The target is a bacterial DprA winged helix domain-containing protein.

Target sequence: MRLPNKVTSYSNSVIARFPDILEALTQRDMSPKELFELTTSAKKDMGDFLSALDCLFALGKIEIIEEGRVLRYVDRNSK

Starting minibinder: SEEEDKAEQRELERQFDETAKKLRAELAKGGPNRLIVDWLFFRLTVFLQFIRAGAPPAAYQKRLKIHKEIAPKVN

Computed backbone of the complex, before any changes:
């Protein structure tokens, strides 16, 4: 069963962030805070940003390095 | 505003603490699922970085200690 606004709003707003996050990380590695500031214009959207990171990590598209300080894009062909 | 910043910081701390609880529970299983462990540790680490940036030193140090206790068990 699908709760209309809650589930749809979460999925749409989370997935919509994937391109900007991935584009930024393909340019350079950066901290989660720096990535948030570059890709998110409203501080209230931090929850959606964090969920997007969760999803991208689960999909194998990003990793966290330097003892958790830096996010990095994972190139599928090199793994 | 300062009150919105404090509310956001408390929510980050709650999510860190919840994630740590789930991660410790998974690690305590006889056969922890490696994908779940890696995912929860990733979440924990990201929350820690936001807490580092915004929290009072005591709140950060408390969570840093927890993260340091868990990290050897993950890796």
């Amino acid at each position: 069963m699908r709760l209309p606004n809650k589930v749809t709003s979460y999925s749409n707003s989370v997935i919509a962030r994937f391109p900007d996050i991935l584009e930024a990380l393909t340019q350079r590695d950066m901290s989660p805070k720096e990535l948030f500031e570059l890709t998110t214009s409203a501080k209230k959207d931090m929850g959606d940003f964090l969920s997007a990171l969760d999803c991208l990590f689960a999909l194998g598209k990003i990793e966290i390095i330097e003892e958790g300080r830096v996010l990095r894009y994972v190139d599928r062909n090199s793994k | 505003s300062e009150e919105e910043d404090k509310a956001e910081q408390r929510e980050l701390e709650r999510q860190f603490d919840e994630t740590a609880k789930k991660l410790r529970a998974e690690l305590a299983k006889g056969g922890p699922n490696r994908l779940i462990v890696d995912w929860l540790f990733f979440r924990l680490t990201v929350f820690l970085q936001f807490i580092r940036a915004g929290a009072p030193p005591a709140a950060y140090q408390k969570r840093l200690k927890i993260h340091k206790e868990i990290a050897p068990k993950v890796n």

Every structure and binding outcome here comes from computed predictions, with nothing measured in a lab.

Binder E11 has no steady contact with the target, while binder W39 rests against target D54 and F57. If the starting design acquires E11->F + W39->T, which way does binding move?

Prediction: Upward, most likely, and this candidate becomes the current lead. F11 only grazes target L50, and T39 only grazes target F57. Such light contacts don't explain the gain, and neither replacement can take the credit alone.

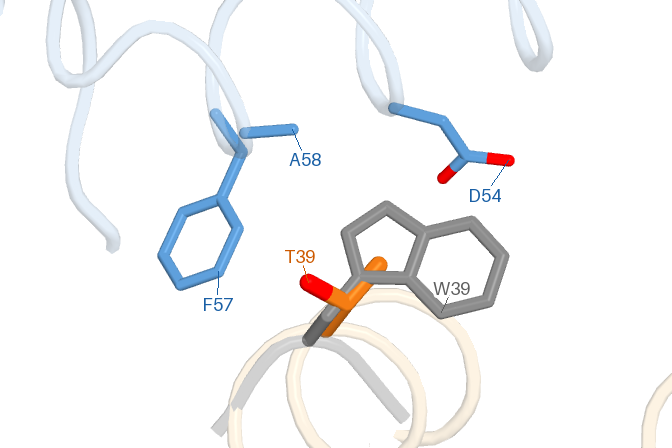
Binder W39->T beside target D54, F57 and A58, with the old side chain in gray, the new one in orange and target residues in blue. The close-ups each come from a single predicted structure, whose polar contacts are dashed; only those that persist from model to model count as bonds in the text.

On the binder's second helix, T45 sits against target I64 and G68. Does T45->G help, hurt or make no difference?

Prediction: It hurts badly, so T45 stays. Glycine hardly reaches either partner, although binder F42 picks up target I62. Removing the side chain probably leaves a gap, and glycine's flexibility may also loosen the helix.

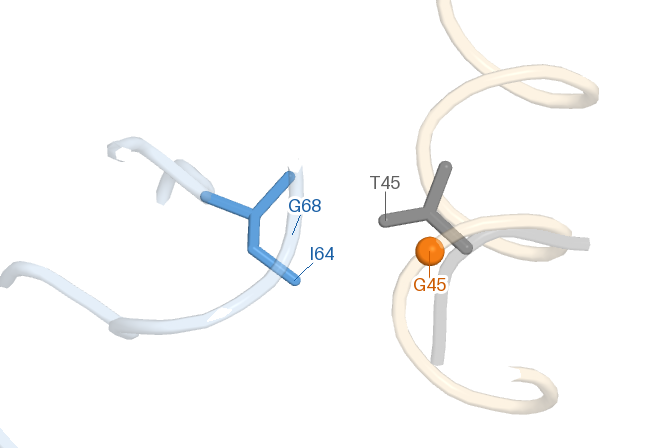
Binder T45->G next to target I64 and G68.

Binder E8, on the first helix, lies against target K43 and M46 and forms a salt bridge with that lysine. Should we worry about E8->D?

Prediction: Yes, binding is expected to worsen, and the current lead stands. Aspartate keeps the negative charge but makes no steady target contact. Being one carbon shorter, it seems unable to reach its partners.

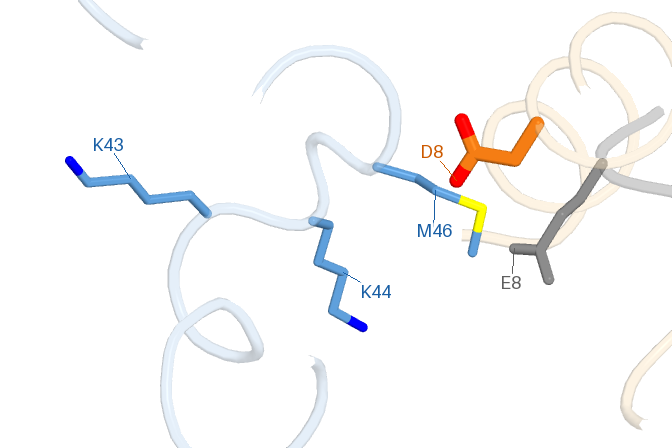
Binder E8->D with target K43, K44 and M46.

Binder F42, on the second helix, nestles among the hydrophobic target residues L53, F57, I64 and L71. What is F42->V likely to do to binding?

Prediction: Likely diminish it sharply, so F42 stays. The complex can no longer be modelled with confidence, which leaves no new contacts to read. Valine is presumably too small to fill the space the ring occupies.

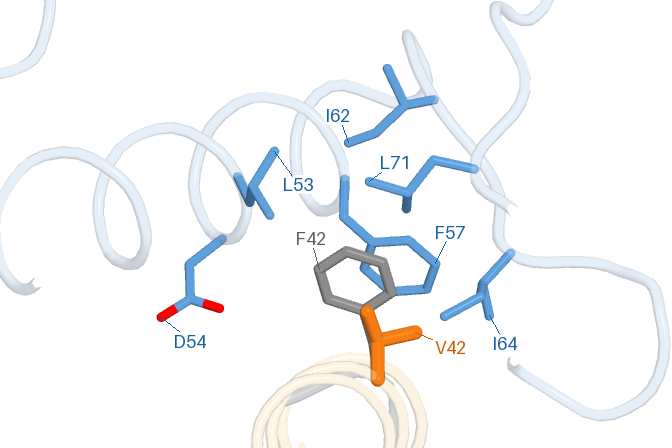
Binder F42->V, laid onto the earlier design's pose, among target L53, F57, I64 and L71.

Binder E8 has its salt bridge to target K43 and its contact with M46, while binder G54, on the second helix, has no steady partner. Suppose the current lead takes on E8->L + G54->Y: where does binding go?

Prediction: Probably up, and both replacements carry forward. L8 gives up the salt bridge but still lies against target K43 and M46, and Y54 also reaches K43. Packing may matter more than charge at position 8, since lysine has a long nonpolar stem, but the tyrosine could equally account for the gain.

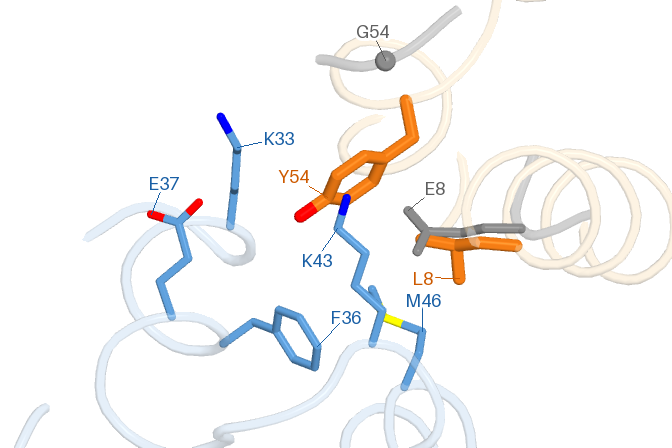
Binder E8->L + G54->Y with target K33, F36, E37, K43 and M46.

Binder D38 brushes target F57, and binder F42 fills the space between target L53, F57, I64 and L71. How does D38->M + F42->W rate: helpful, harmful or neutral?

Prediction: Harmful, and neither is kept. M38 has no steady contact. W42 retains the old partners and adds target I62 and E63, but binder T45 loses target I64, and binder Q49 loses its hydrogen bond to the backbone of target G68. The larger ring may crowd its neighbors out of place, though the methionine could share the blame.

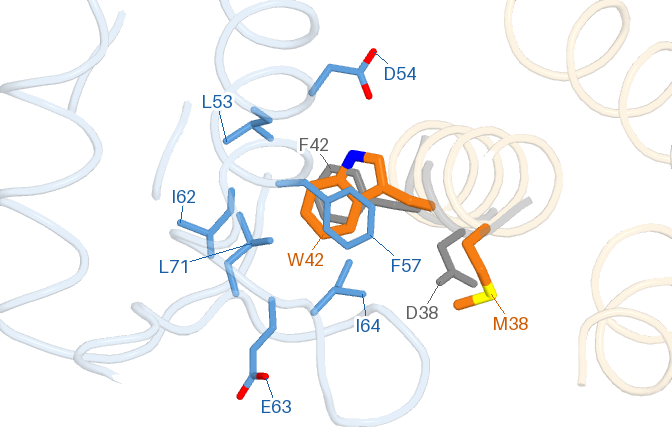
Binder D38->M + F42->W near target L53, F57, I62, E63, I64 and L71.

Farther along the second helix, binder F50 covers target P32, K33, F36, M46, F49 and L50. Is there reason to fear F50->I?

Prediction: Yes, modelled binding weakens, and the candidate is dropped. Isoleucine holds on to only target P32 and M46. Binder Y54 gains a hydrogen bond to target E37, while binder Q49 loses its bond to the target G68 backbone. Isoleucine branches close to its own backbone and may be the wrong shape for this patch.

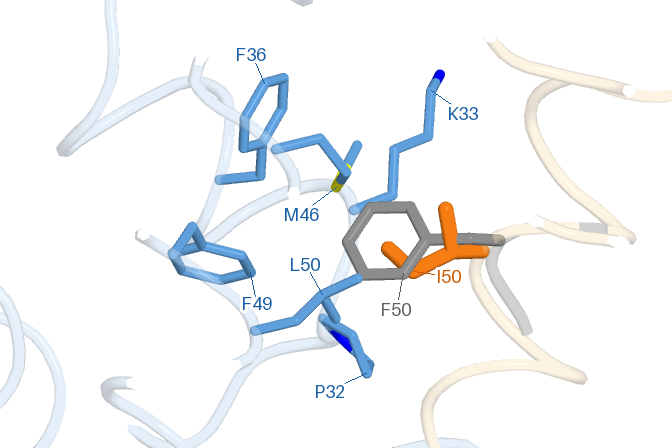
Binder F50->I facing target P32, K33, F36, M46, F49 and L50.

Binder F50 therefore still spans that patch, including target P32, F36 and M46. What should we expect from F50->L?

Prediction: Likely stronger binding, and this becomes the current lead. The leucine meets target P32, M46 and L50. Binder F11 now settles against target M46 and L50, and binder V46 against target P32. Binder Q49 loses its backbone hydrogen bond here too, so that loss alone cannot explain the isoleucine result. Leucine is the same size as isoleucine but branches farther out and suits helices better, which may let the surrounding residues seat more closely.

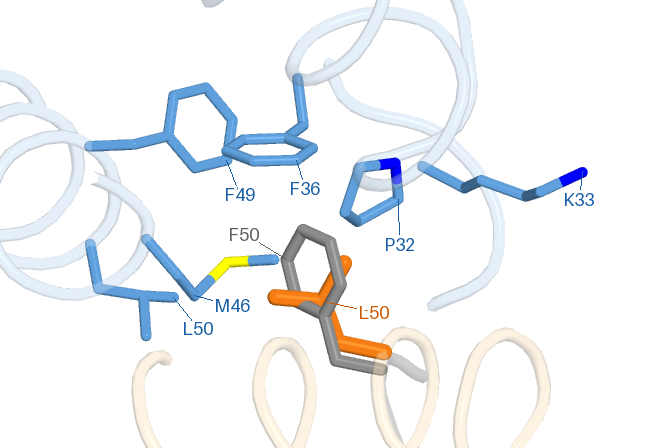
Binder F50->L facing target P32, K33, F36, M46, F49 and L50.

Binder L8 leans on target K43 and M46, and binder L50 on target P32, M46 and L50. With L8->Y + L50->G, which direction would binding take?

Prediction: Steeply downward, most likely, so both leucines stay. No reliable bound arrangement emerges. Glycine plausibly strips away a hydrophobic anchor and destabilizes the helix, but its effect cannot be separated from that of the bulkier tyrosine.

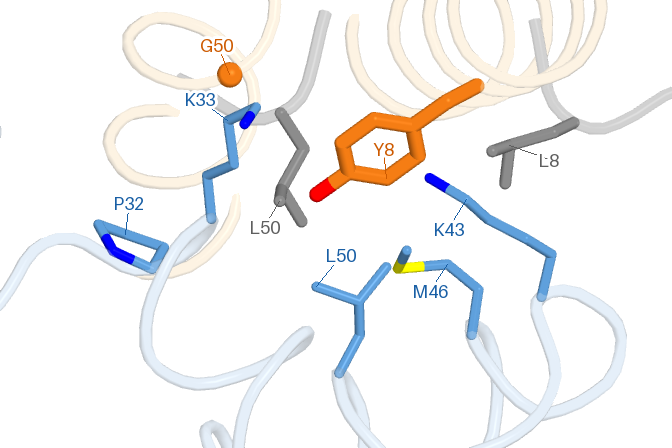
Binder L8->Y + L50->G with target P32, K33, K43, M46 and L50.

Binder F47, on the second helix, presses against target L50. Is F47->V a help, a hindrance or neither?

Prediction: A large help, and V47 joins the current lead. Valine touches the same target leucine, so the local contact doesn't explain the gain. Elsewhere, binder L12, T39 and F42 gain contacts with target M46, F57 and D54, respectively, while binder F11 and L50 let go of target L50. Binder R52 also eases away from the like charge of target R69. Perhaps the smaller side chain lets the whole binder settle into a better fit.

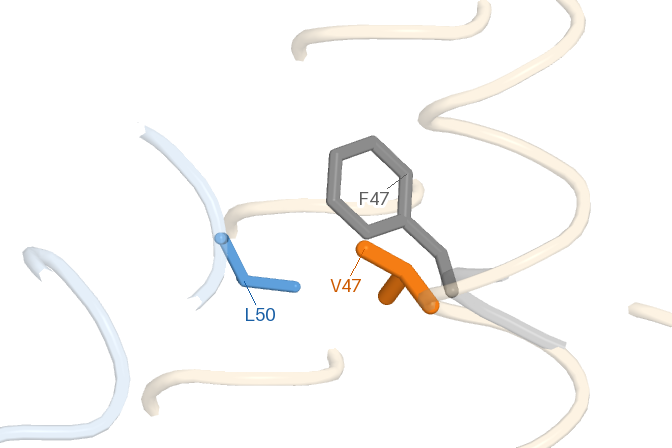
Binder F47->V beside target L50.

Binder L35 touches target P4, and binder L50 now sits against target P32, K33 and M46. Might L35->V + L50->F wreck binding?

Prediction: No, it seems to leave binding about where it is, and the current lead stays. V35 loses target P4, while F50 adds target F36, F49 and L50. Binder Q49 loses target R69, binder Y54 loses its hydrogen bond to target E37, and binder R52 moves close to R69 again. The gains and losses may simply cancel.

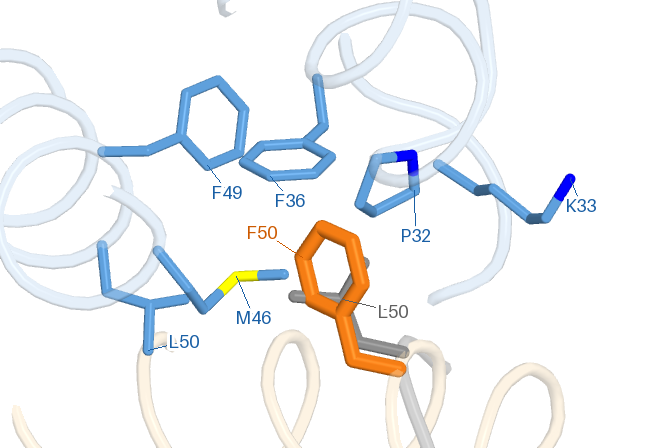
Binder L50->F among target P32, K33, F36, M46, F49 and L50.

Binder F11 rests on target M46 and G47, and binder L50 on target P32, K33 and M46. What is the likely effect of F11->L + L50->F?

Prediction: Likely next to nothing, so neither is adopted. L11 only skims target M46, G47 and L50. F50 again spreads across the wider patch, and again the links from binder Q49 to target R69 and from binder Y54 to target E37 disappear. Broader contact at one position need not improve the interface as a whole.

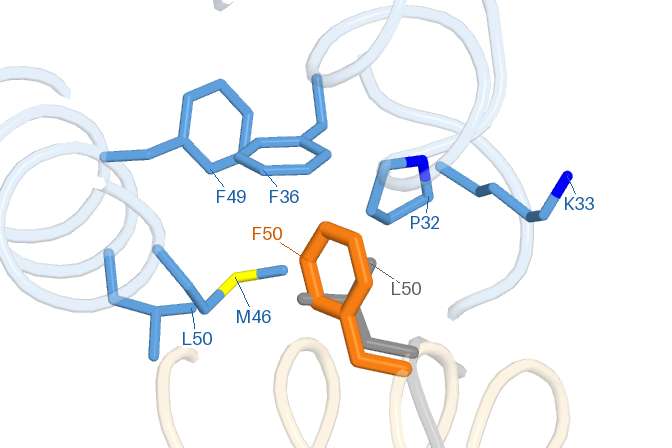
Binder L50->F in this candidate, with target P32, K33, F36, M46, F49 and L50.

Binder D5 forms a salt bridge with target K43, and binder F42 is now surrounded by target L53, D54, F57, I62, I64 and L71. If the current lead gets D5->Q + F42->I, how does binding shift?

Prediction: Downward, most likely, and the pair is set aside. Q5 has no steady contact, and I42 keeps only target F57 and I64. Binder D38 and T39 lose target F57 and binder T45 loses target G68, although binder V46 gains F57 and binder Y54 gains target F36. Binder R52 also nears target R69. An underfilled pocket would fit the F42->V result, but the lost salt bridge may contribute.

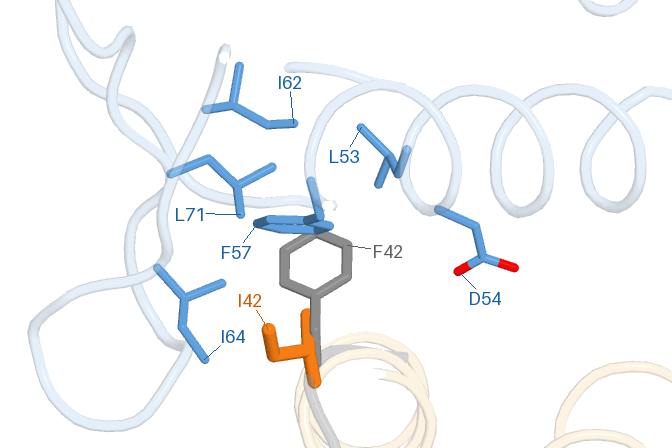
Binder F42->I among target L53, D54, F57, I62, I64 and L71.

Binder K22, on the first helix, makes no steady contact with the target. Is the charge reversal K22->E good, bad or neutral?

Prediction: Neutral, and K22 stays. Glutamate finds no steady partner either, so this position probably lies too far from the interface for its charge to matter.

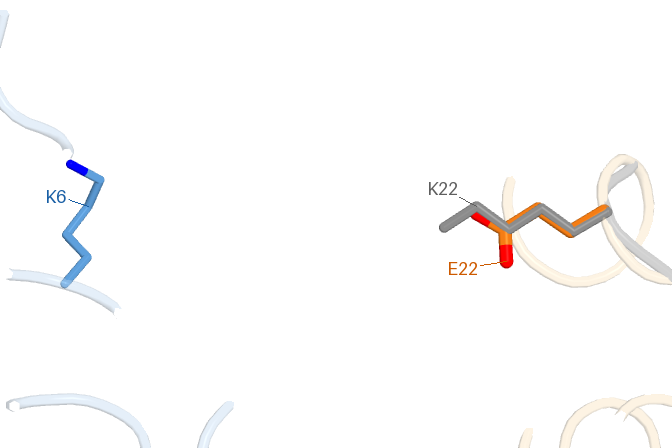
Binder K22->E, shown with target K6.

Near the start of the first helix, binder D5 pairs its negative charge with target K43. Should D5->N make us nervous?

Prediction: No, computed binding holds about level, and the current lead keeps D5. Asparagine forms a hydrogen bond to target K43, while binder R52 moves close to target R69. A neutral polar partner appears to serve this lysine about as well as a charged one.

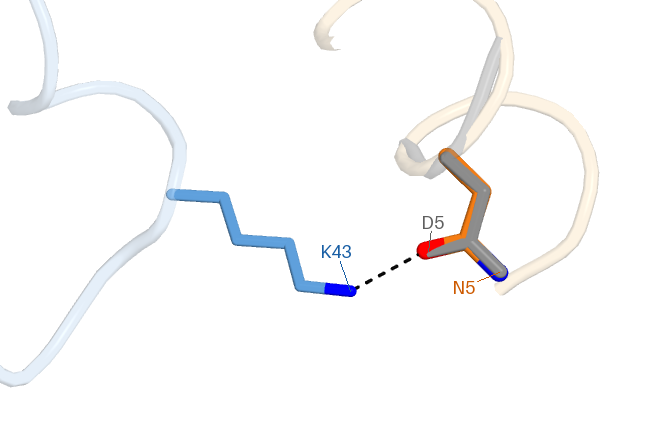
Binder D5->N next to target K43.

Binder R52 just grazes target R69, while binder Y54 lies against target K33 and hydrogen-bonds to target E37. What would R52->Y + Y54->S probably do to binding?

Prediction: Probably very little, and the current lead is unchanged. Neither new residue has a steady contact, while binder L35 gains target A58 and binder T39 gains target D54. Y54 may be dispensable, or its loss may be offset by the new packing and the removal of a positive charge near target R69.

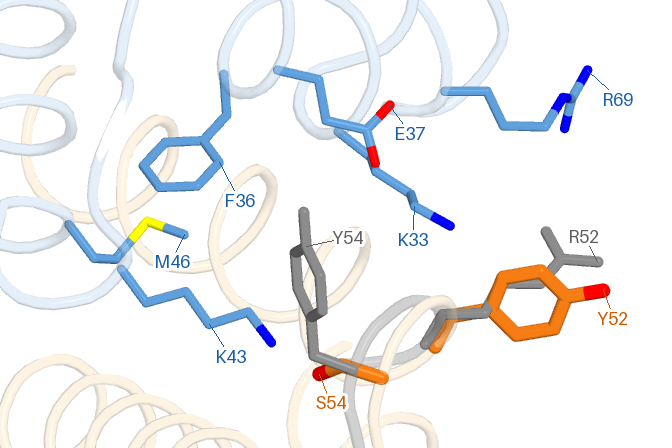
Binder R52->Y + Y54->S with target K33, F36, E37, K43, M46 and R69.

The best design overall carries E8->L + E11->F + W39->T + F47->V + F50->L + G54->Y, and its predicted binding is far better than that of the starting design.

Final sequence: SEEEDKALQRFLERQFDETAKKLRAELAKGGPNRLIVDTLFFRLTVVLQLIRAYAPPAAYQKRLKIHKEIAPKVN

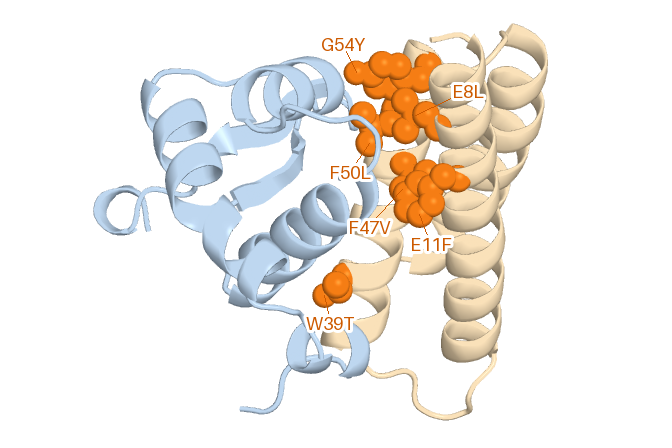
The whole final complex, with the target in pale blue, the binder in pale orange and the side chains that differ from the start as orange spheres.

So what does this target want? The predictions favor a second helix with hydrophobic side chains of just the right size. Binder position 42 does best with phenylalanine against target L53, F57, I64 and L71, and position 45 benefits from threonine's contact with target I64 and G68. Valine is strongly preferred to phenylalanine at binder position 47. At binder position 50, facing target P32 and M46, leucine wins the direct comparison, although phenylalanine keeps pace in later paired replacements.

On the binder's first helix, the predictions favor enough reach at position 8 to meet target K43 and M46, as leucine has, and a polar partner for K43 at position 5, either aspartate or asparagine. Binder F11, T39 and Y54 belong to improved candidates, but their individual value is unresolved. The things to avoid in the binder are glycine at 45 and probably at 50, a short aspartate at 8, isoleucine at 50, and valine at 42, where candidates with isoleucine or tryptophan also fall behind.